A binder for this site on bacterial 6-carboxy-5,6,7,8-tetrahydropterin synthase faces a mixed chemical problem. The surface is mostly helical, with small alanine and serine side chains among aromatic rings and long, charged groups, so a partner has to cover nonpolar patches while satisfying their polar neighbors.

The target sequence: MYEVTIIKSFSAAHLLTEIGGKCEELHGHNFKVEVTVGADTLTEEGILIDFRLVKKWLKEILDEMDHQHLNDLPFFAGKNPSSENIAYHVYSAMQARAKTSGVAVIRVKVWESESAAVSYSDER

The starting binder, a nanobody: QVQLQESGGGLVQPGGSLRLSCAASGSIDSDTFFGWYRQAPGKQREQVATILFYGSTYYADSVKGRFTISRDNAKNTVYLQMNSLKPEDTAVYYCNADNVRGRFGRGDSWGQGTQVTVSS

The two are predicted to dock like this:
Amino acid sequence: MYEVTIIKSFSAAHLLTEIGGKCEELHGHNFKVEVTVGADTLTEEGILIDFRLVKKWLKEILDEMDHQHLNDLPFFAGKNPSSENIAYHVYSAMQARAKTSGVAVIRVKVWESESAAVSYSDER
Amino acid sequence: QVQLQESGGGLVQPGGSLRLSCAASGSIDSDTFFGWYRQAPGKQREQVATILFYGSTYYADSVKGRFTISRDNAKNTVYLQMNSLKPEDTAVYYCNADNVRGRFGRGDSWGQGTQVTVSS
Repeated sequence: MYEVTIIKSFSAAHLLTEIGGKCEELHGHNFKVEVTVGADTLTEEGILIDFRLVKKWLKEILDEMDHQHLNDLPFFAGKNPSSENIAYHVYSAMQARAKTSGVAVIRVKVWESESAAVSYSDER
Repeated sequence: QVQLQESGGGLVQPGGSLRLSCAASGSIDSDTFFGWYRQAPGKQREQVATILFYGSTYYADSVKGRFTISRDNAKNTVYLQMNSLKPEDTAVYYCNADNVRGRFGRGDSWGQGTQVTVSS
């Protein structure tokens, strides 16, 4: 399988509710997002996919969250906008874009800090 | 399973508008996304627009600014508003429902298609 990885960042604020309903304080974060797409075959030109297309998809997705209060977005209605739920949202939005492109989304990583990341993939 | 029924296609002059509808029924959950795809004679089916359960949308460059995908959750109906139509938009338009969990559209659902013809 061939893979392409694209990385972009966005900045947003989020509030995470603890188990038991007690609210935490609102946090601003710079989130680094890593998306990997892949396929077993290349195009006739010998490439997996144009990097610019994957970058454009990711930019459009992240622009919806950039400089937002994540708790107000419909993507997170009824759930914490945790790094896990951000990763799932980005994965979902990328999958819909990639459906007929000849690649699939392999994984999404969301780095909340330099030393901590959450990854989502559907490998069951 | 999701069942899909398209309507709203037809013959229209260049610069005109059409609104396609897709009635969906069956097993729809928060992982289900919908899309409109089109296929002209002798060409591969291409993506036109997609919409996630919570409203995030995507458009192909060829239709951006002219087409709008939307969803009415109360009616389980997906729409494609097509404005400023061009002869290049002539195709059979298909509604699709798929699940974001999975790598290659296994178990997705397609409608039967509706013809859109743009000519003078």

Numbering runs sequentially along each chain, with no antibody scheme. Every structure and outcome here is computed, and none is measured.

At the start, the binder's CDR loops meet the target helix spanning Y88 to K99, while its framework residues D61 and K64 form salt bridges with target K56 and E60. Each mutant is built on the best design so far, the incumbent, and compared with it.

Q: What does R103→P do in the binder's CDR3?

A: Predicted affinity holds about level. Arginine's salt bridge with target E123 gives way to proline resting against target R124, so that charge pair seems dispensable. The starting design remains the incumbent.

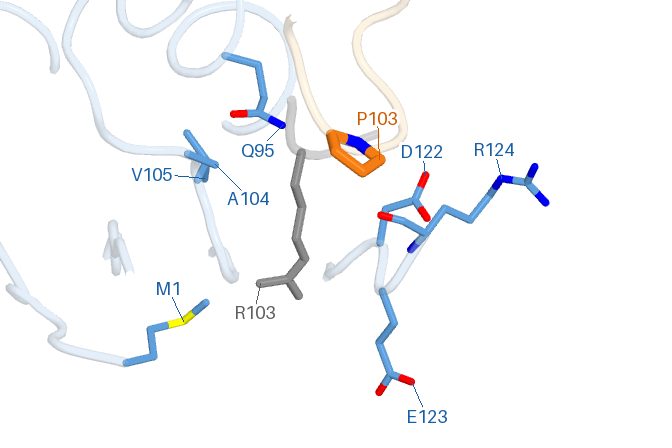
R103→P, with the old side chain gray, the new one orange and target residues, including E123 and R124, blue. Here and below, any dashes link polar atoms that lie close in one sampled model; the text goes by what most predictions agree on, which may be fewer bonds.

Q: What about R101→T in the same loop?

A: Predicted affinity falls sharply. Arginine hydrogen-bonds to target Y120 and lies against D122, whereas the mutant cannot be placed reliably. Threonine may lack the necessary reach.

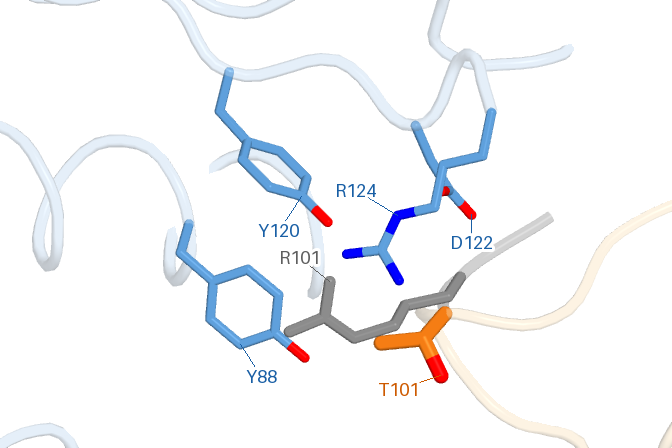
R101→T laid onto the earlier design's pose, near target Y88, Y120 and D122.

Q: How does S56→T fare in CDR2?

A: It is computed to be roughly neutral, and serine stays. Serine hydrogen-bonds to target E64 and touches F75, while threonine, with its extra methyl, leans on target H89 instead. The trade appears even.

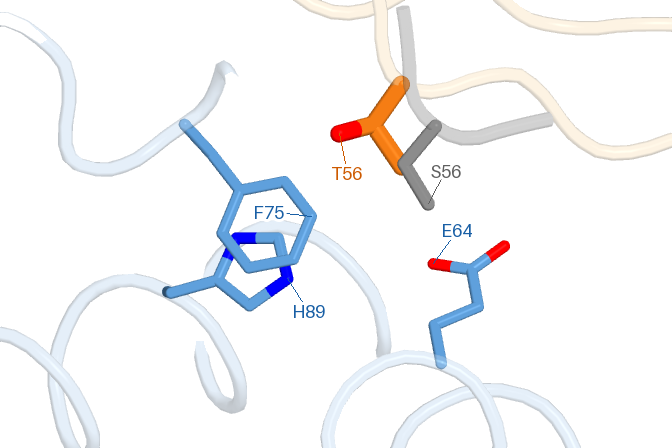
S56→T beside target E64, F75 and H89.

Q: What follows from V100→Y in CDR3?

A: The change is computed to be strongly unfavorable. Valine sits against target Y88 and S92, but tyrosine yields no trustworthy arrangement of the complex. Its ring probably needs more room than this spot offers.

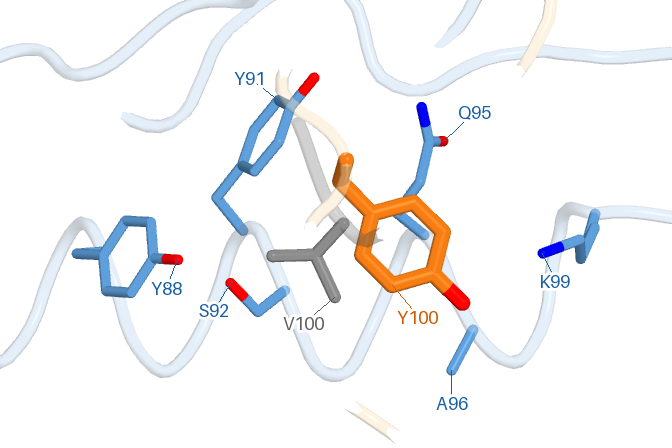
V100→Y with target Y88, Y91, S92 and Q95.

Q: And L52→F in CDR2?

A: Predicted affinity falls steeply. Leucine covers the small target residues S92 and A93, and with phenylalanine the binder's placement becomes uncertain. A rigid ring may be unable to approach the helix as closely.

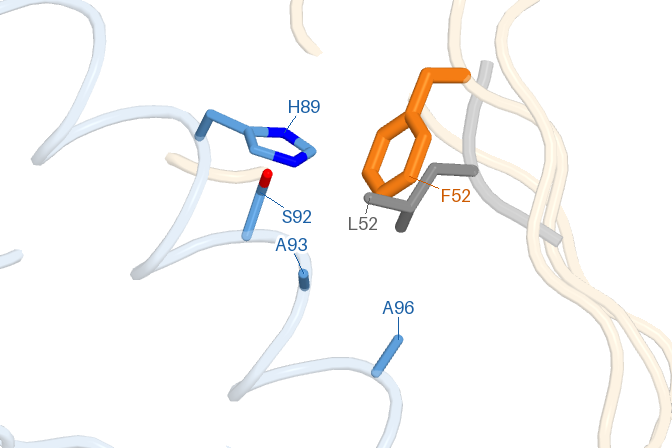
L52→F near target H89, S92, A93 and A96.

Q: What happens with V100→L in CDR3?

A: There is a large fall in predicted affinity, with no dependable pose to replace valine's fit against target Y88 and S92. Both side chains are hydrophobic, so shape is the likely issue: leucine branches one carbon farther from the backbone.

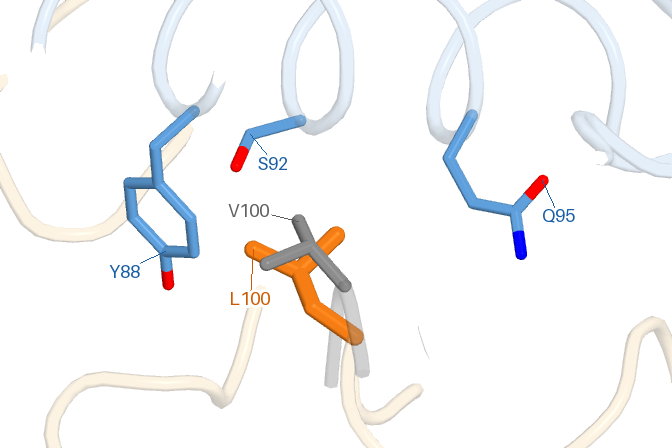
V100→L beside target Y88, S92 and Q95.

Q: What does T57→I do in CDR2?

A: Predicted affinity rises, and this mutant becomes the incumbent. Threonine's backbone hydrogen-bonds to target R97, whereas isoleucine only grazes target E64 and R97. Binder Y54 also loses its packing against target F75, as does binder V100 against target Y88. These contacts do not explain the gain.

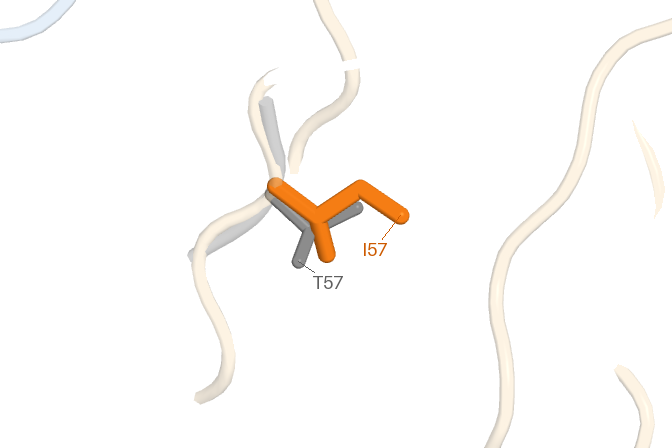
T57→I, with no target residue close enough to draw.

Q: How does I57→Y compare at that position?

A: It is computed to be unfavorable, so isoleucine stays. Tyrosine turns isoleucine's glancing contact back into a backbone hydrogen bond with target R97, which suggests that this bond does not decide the position's preference.

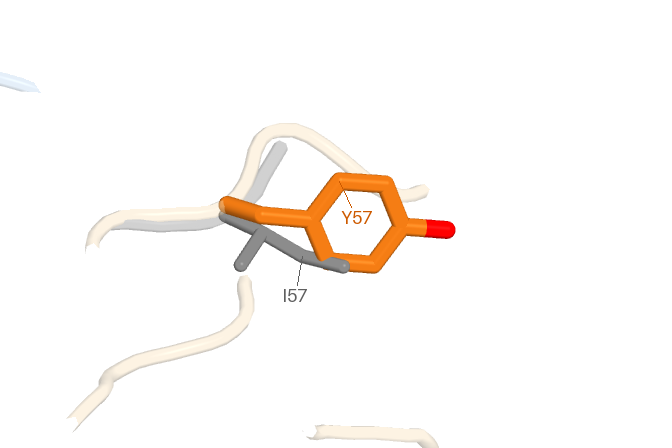
I57→Y, with no target residue within drawing range.

Q: What comes of V100→I in CDR3?

A: Predicted affinity hardly moves, and valine is kept. In the incumbent, valine rests on target S92, and isoleucine adds Y88 and Y91 to no evident benefit. Unlike leucine, it shares valine's branch at the beta carbon, which may be why it is tolerated.

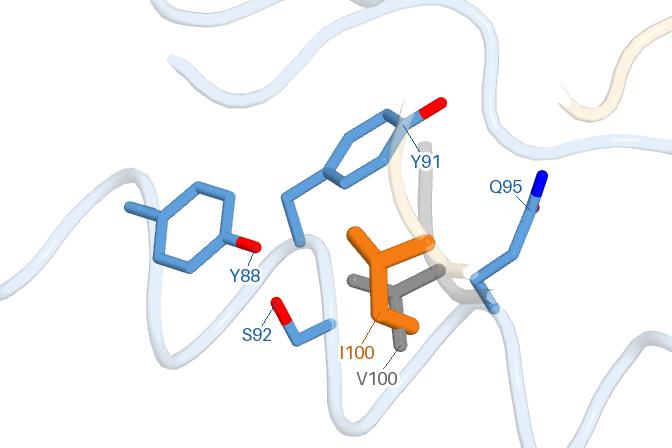
V100→I among target Y88, Y91, S92 and Q95.

Q: And V100→G?

A: Predicted affinity falls a long way. Glycine has no side chain to set against target S92, and no convincing complex emerges. Lost packing and a floppier loop could both contribute.

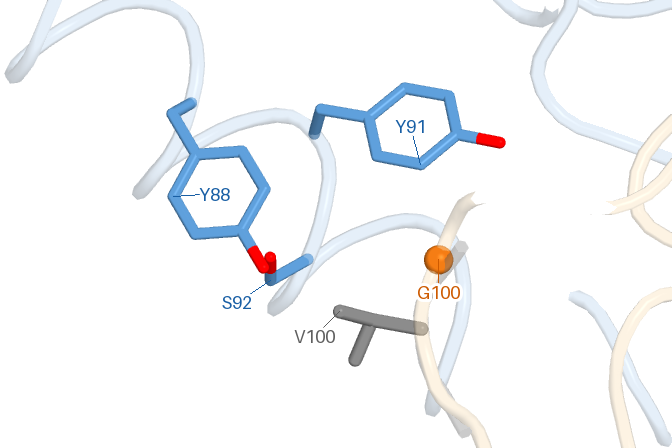
V100→G near target Y88, Y91 and S92.

Q: What is the effect of S56→N in CDR2?

A: The change is computed to be unfavorable. Asparagine keeps the hydrogen bond to target E64 and adds one to R97, while binder V100 regains target Y88. Serine's contact with target F75 disappears, but threonine loses that harmlessly, so asparagine's longer shape or the cost of stripping water from its amide seems a likelier cause.

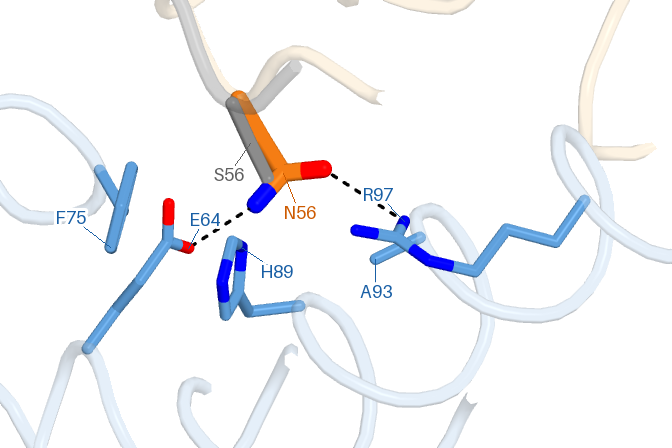
S56→N with target E64, F75 and R97.

Q: How does F33→H fare in CDR1?

A: Predicted affinity falls sharply. Phenylalanine lies across target A96 and K99, while histidine keeps A96, loses K99 and hydrogen-bonds to the target's S92 backbone.

The binder also shifts. Its F53 and Y54 settle on target F75, and Y54 hydrogen-bonds to target H89. Meanwhile its Q47 loses a bond to the target's A96 backbone, and its L52 and S56 come away from target S92 and F75, respectively. The smaller, polar ring seems to support a poorer overall fit.

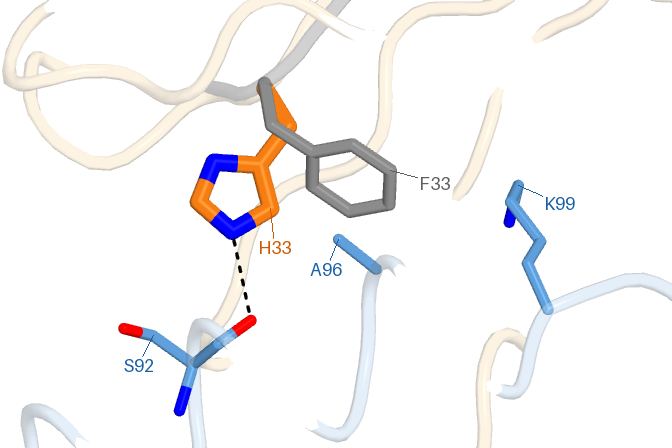
F33→H beside target S92, A96 and K99.

Q: What about F33→L?

A: This is computed to be highly unfavorable. Leucine retains target A96 but misses K99. Hydrophobicity alone appears insufficient, perhaps because it takes a broad ring to cover both the alanine and the lysine's hydrocarbon stem.

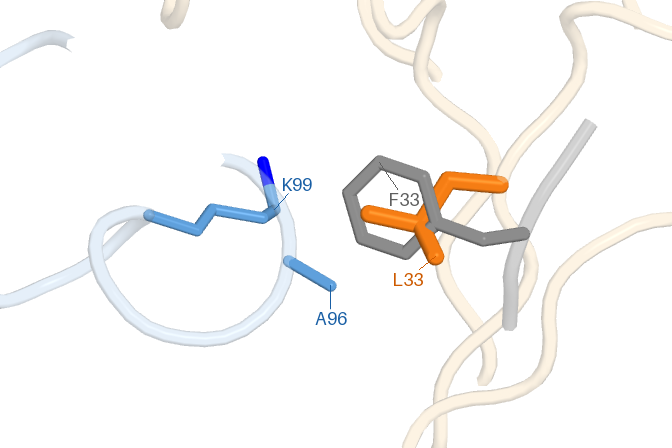
F33→L with target A96 and K99.

Q: What does S56→F do in CDR2?

A: It brings a steep fall in predicted affinity, and the pose is left in doubt. Phenylalanine cannot make serine's hydrogen bond to target E64, but since threonine manages without it, bulk is the more plausible problem.

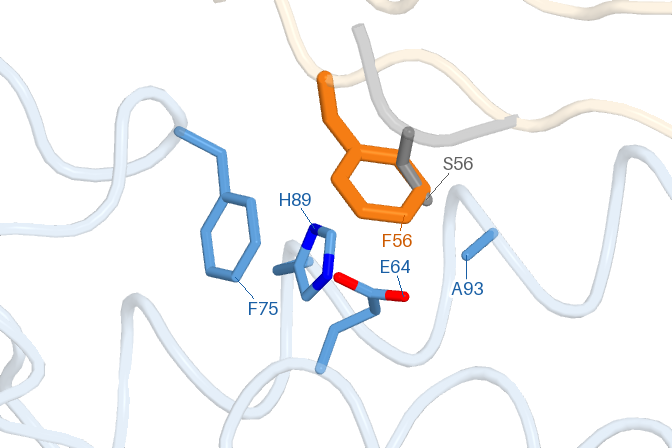
S56→F near target E64, F75, H89 and A93.

Q: How does V100→T turn out in CDR3?

A: Predicted affinity is essentially unchanged, and valine remains. Threonine preserves the contact with target S92, hydrogen-bonds to Y88 and uses its backbone to bond with Q95. As it is polar but also beta-branched, shape seems to matter more here than polarity.

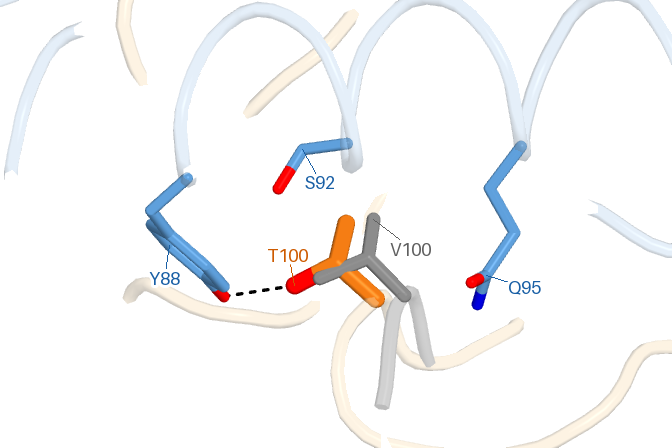
V100→T beside target Y88, S92 and Q95.

Q: What happens with Y54→R in CDR2?

A: The change is computed to be very unfavorable. Tyrosine only brushes target P74 and F75 in the incumbent, yet the arginine mutant finds no reliable placement. So light a contact hardly explains the loss, though a charge may sit badly beside those nonpolar residues.

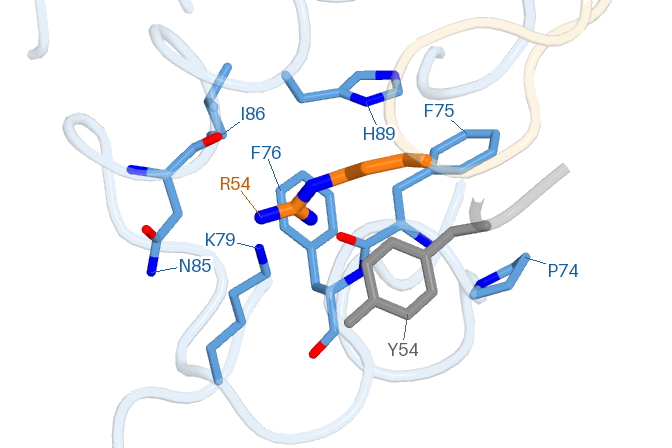
Y54→R laid onto the earlier design's pose, near target P74, F75, K79 and H89.

Q: What comes of F33→Y in CDR1?

A: It is computed to be favorable, and the mutant takes over as incumbent. Tyrosine covers target A96 and K99 just as phenylalanine does, consistent with a preference for a six-membered aromatic ring. Its contacts do not reveal why the added hydroxyl helps.

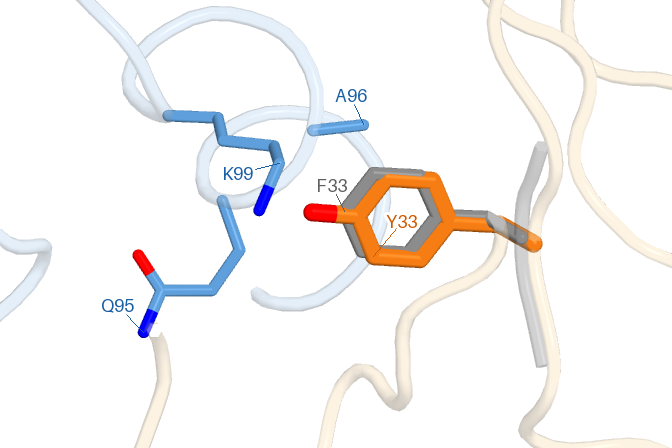
F33→Y with target Q95, A96 and K99.

The best design overall carries T57→I and F33→Y. Its interface is modelled with confidence, and its predicted affinity is far above that of the start.

Its sequence: QVQLQESGGGLVQPGGSLRLSCAASGSIDSDTYFGWYRQAPGKQREQVATILFYGSIYYADSVKGRFTISRDNAKNTVYLQMNSLKPEDTAVYYCNADNVRGRFGRGDSWGQGTQVTVSS

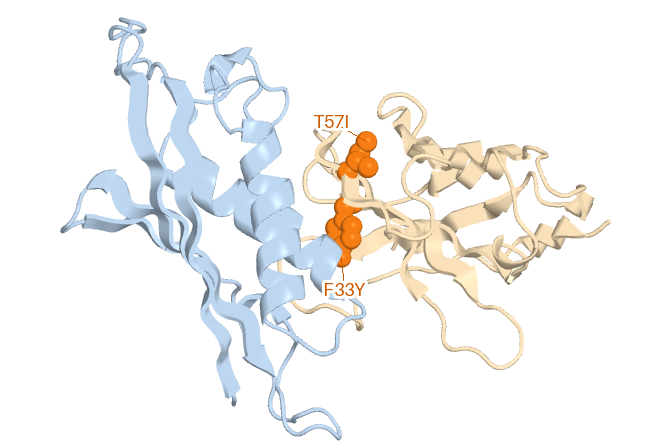
The whole final complex, with the target pale blue, the binder pale orange and the side chains from T57→I and F33→Y as orange spheres.

The predictions favor a binder that fits closely along the target helix from Y88 to K99. That means a six-membered aromatic at binder position 33, preferably tyrosine, over target A96 and K99; leucine at 52 over target S92 and A93; and a beta-branched residue at 100 against target S92. In CDR2, they favor tyrosine at 54, which rests on target P74 and F75 in the final model, serine or threonine at 56, and isoleucine at 57, whose backbone bonds to target R97 in that model. Binder R101, which ends up against target Y88, is also worth keeping.

Around this core, binder D98 and D108 pair with target K99, and binder D61 and K64 with target K56 and E60, although no mutant tests these salt bridges.

On the binder, the predictions argue against histidine or leucine at 33, phenylalanine at 52, arginine at 54, asparagine or phenylalanine at 56, tyrosine at 57, threonine at 101, and glycine, leucine or tyrosine at 100. At this site, side-chain shape appears to be a better guide to predicted affinity than added hydrogen bonds.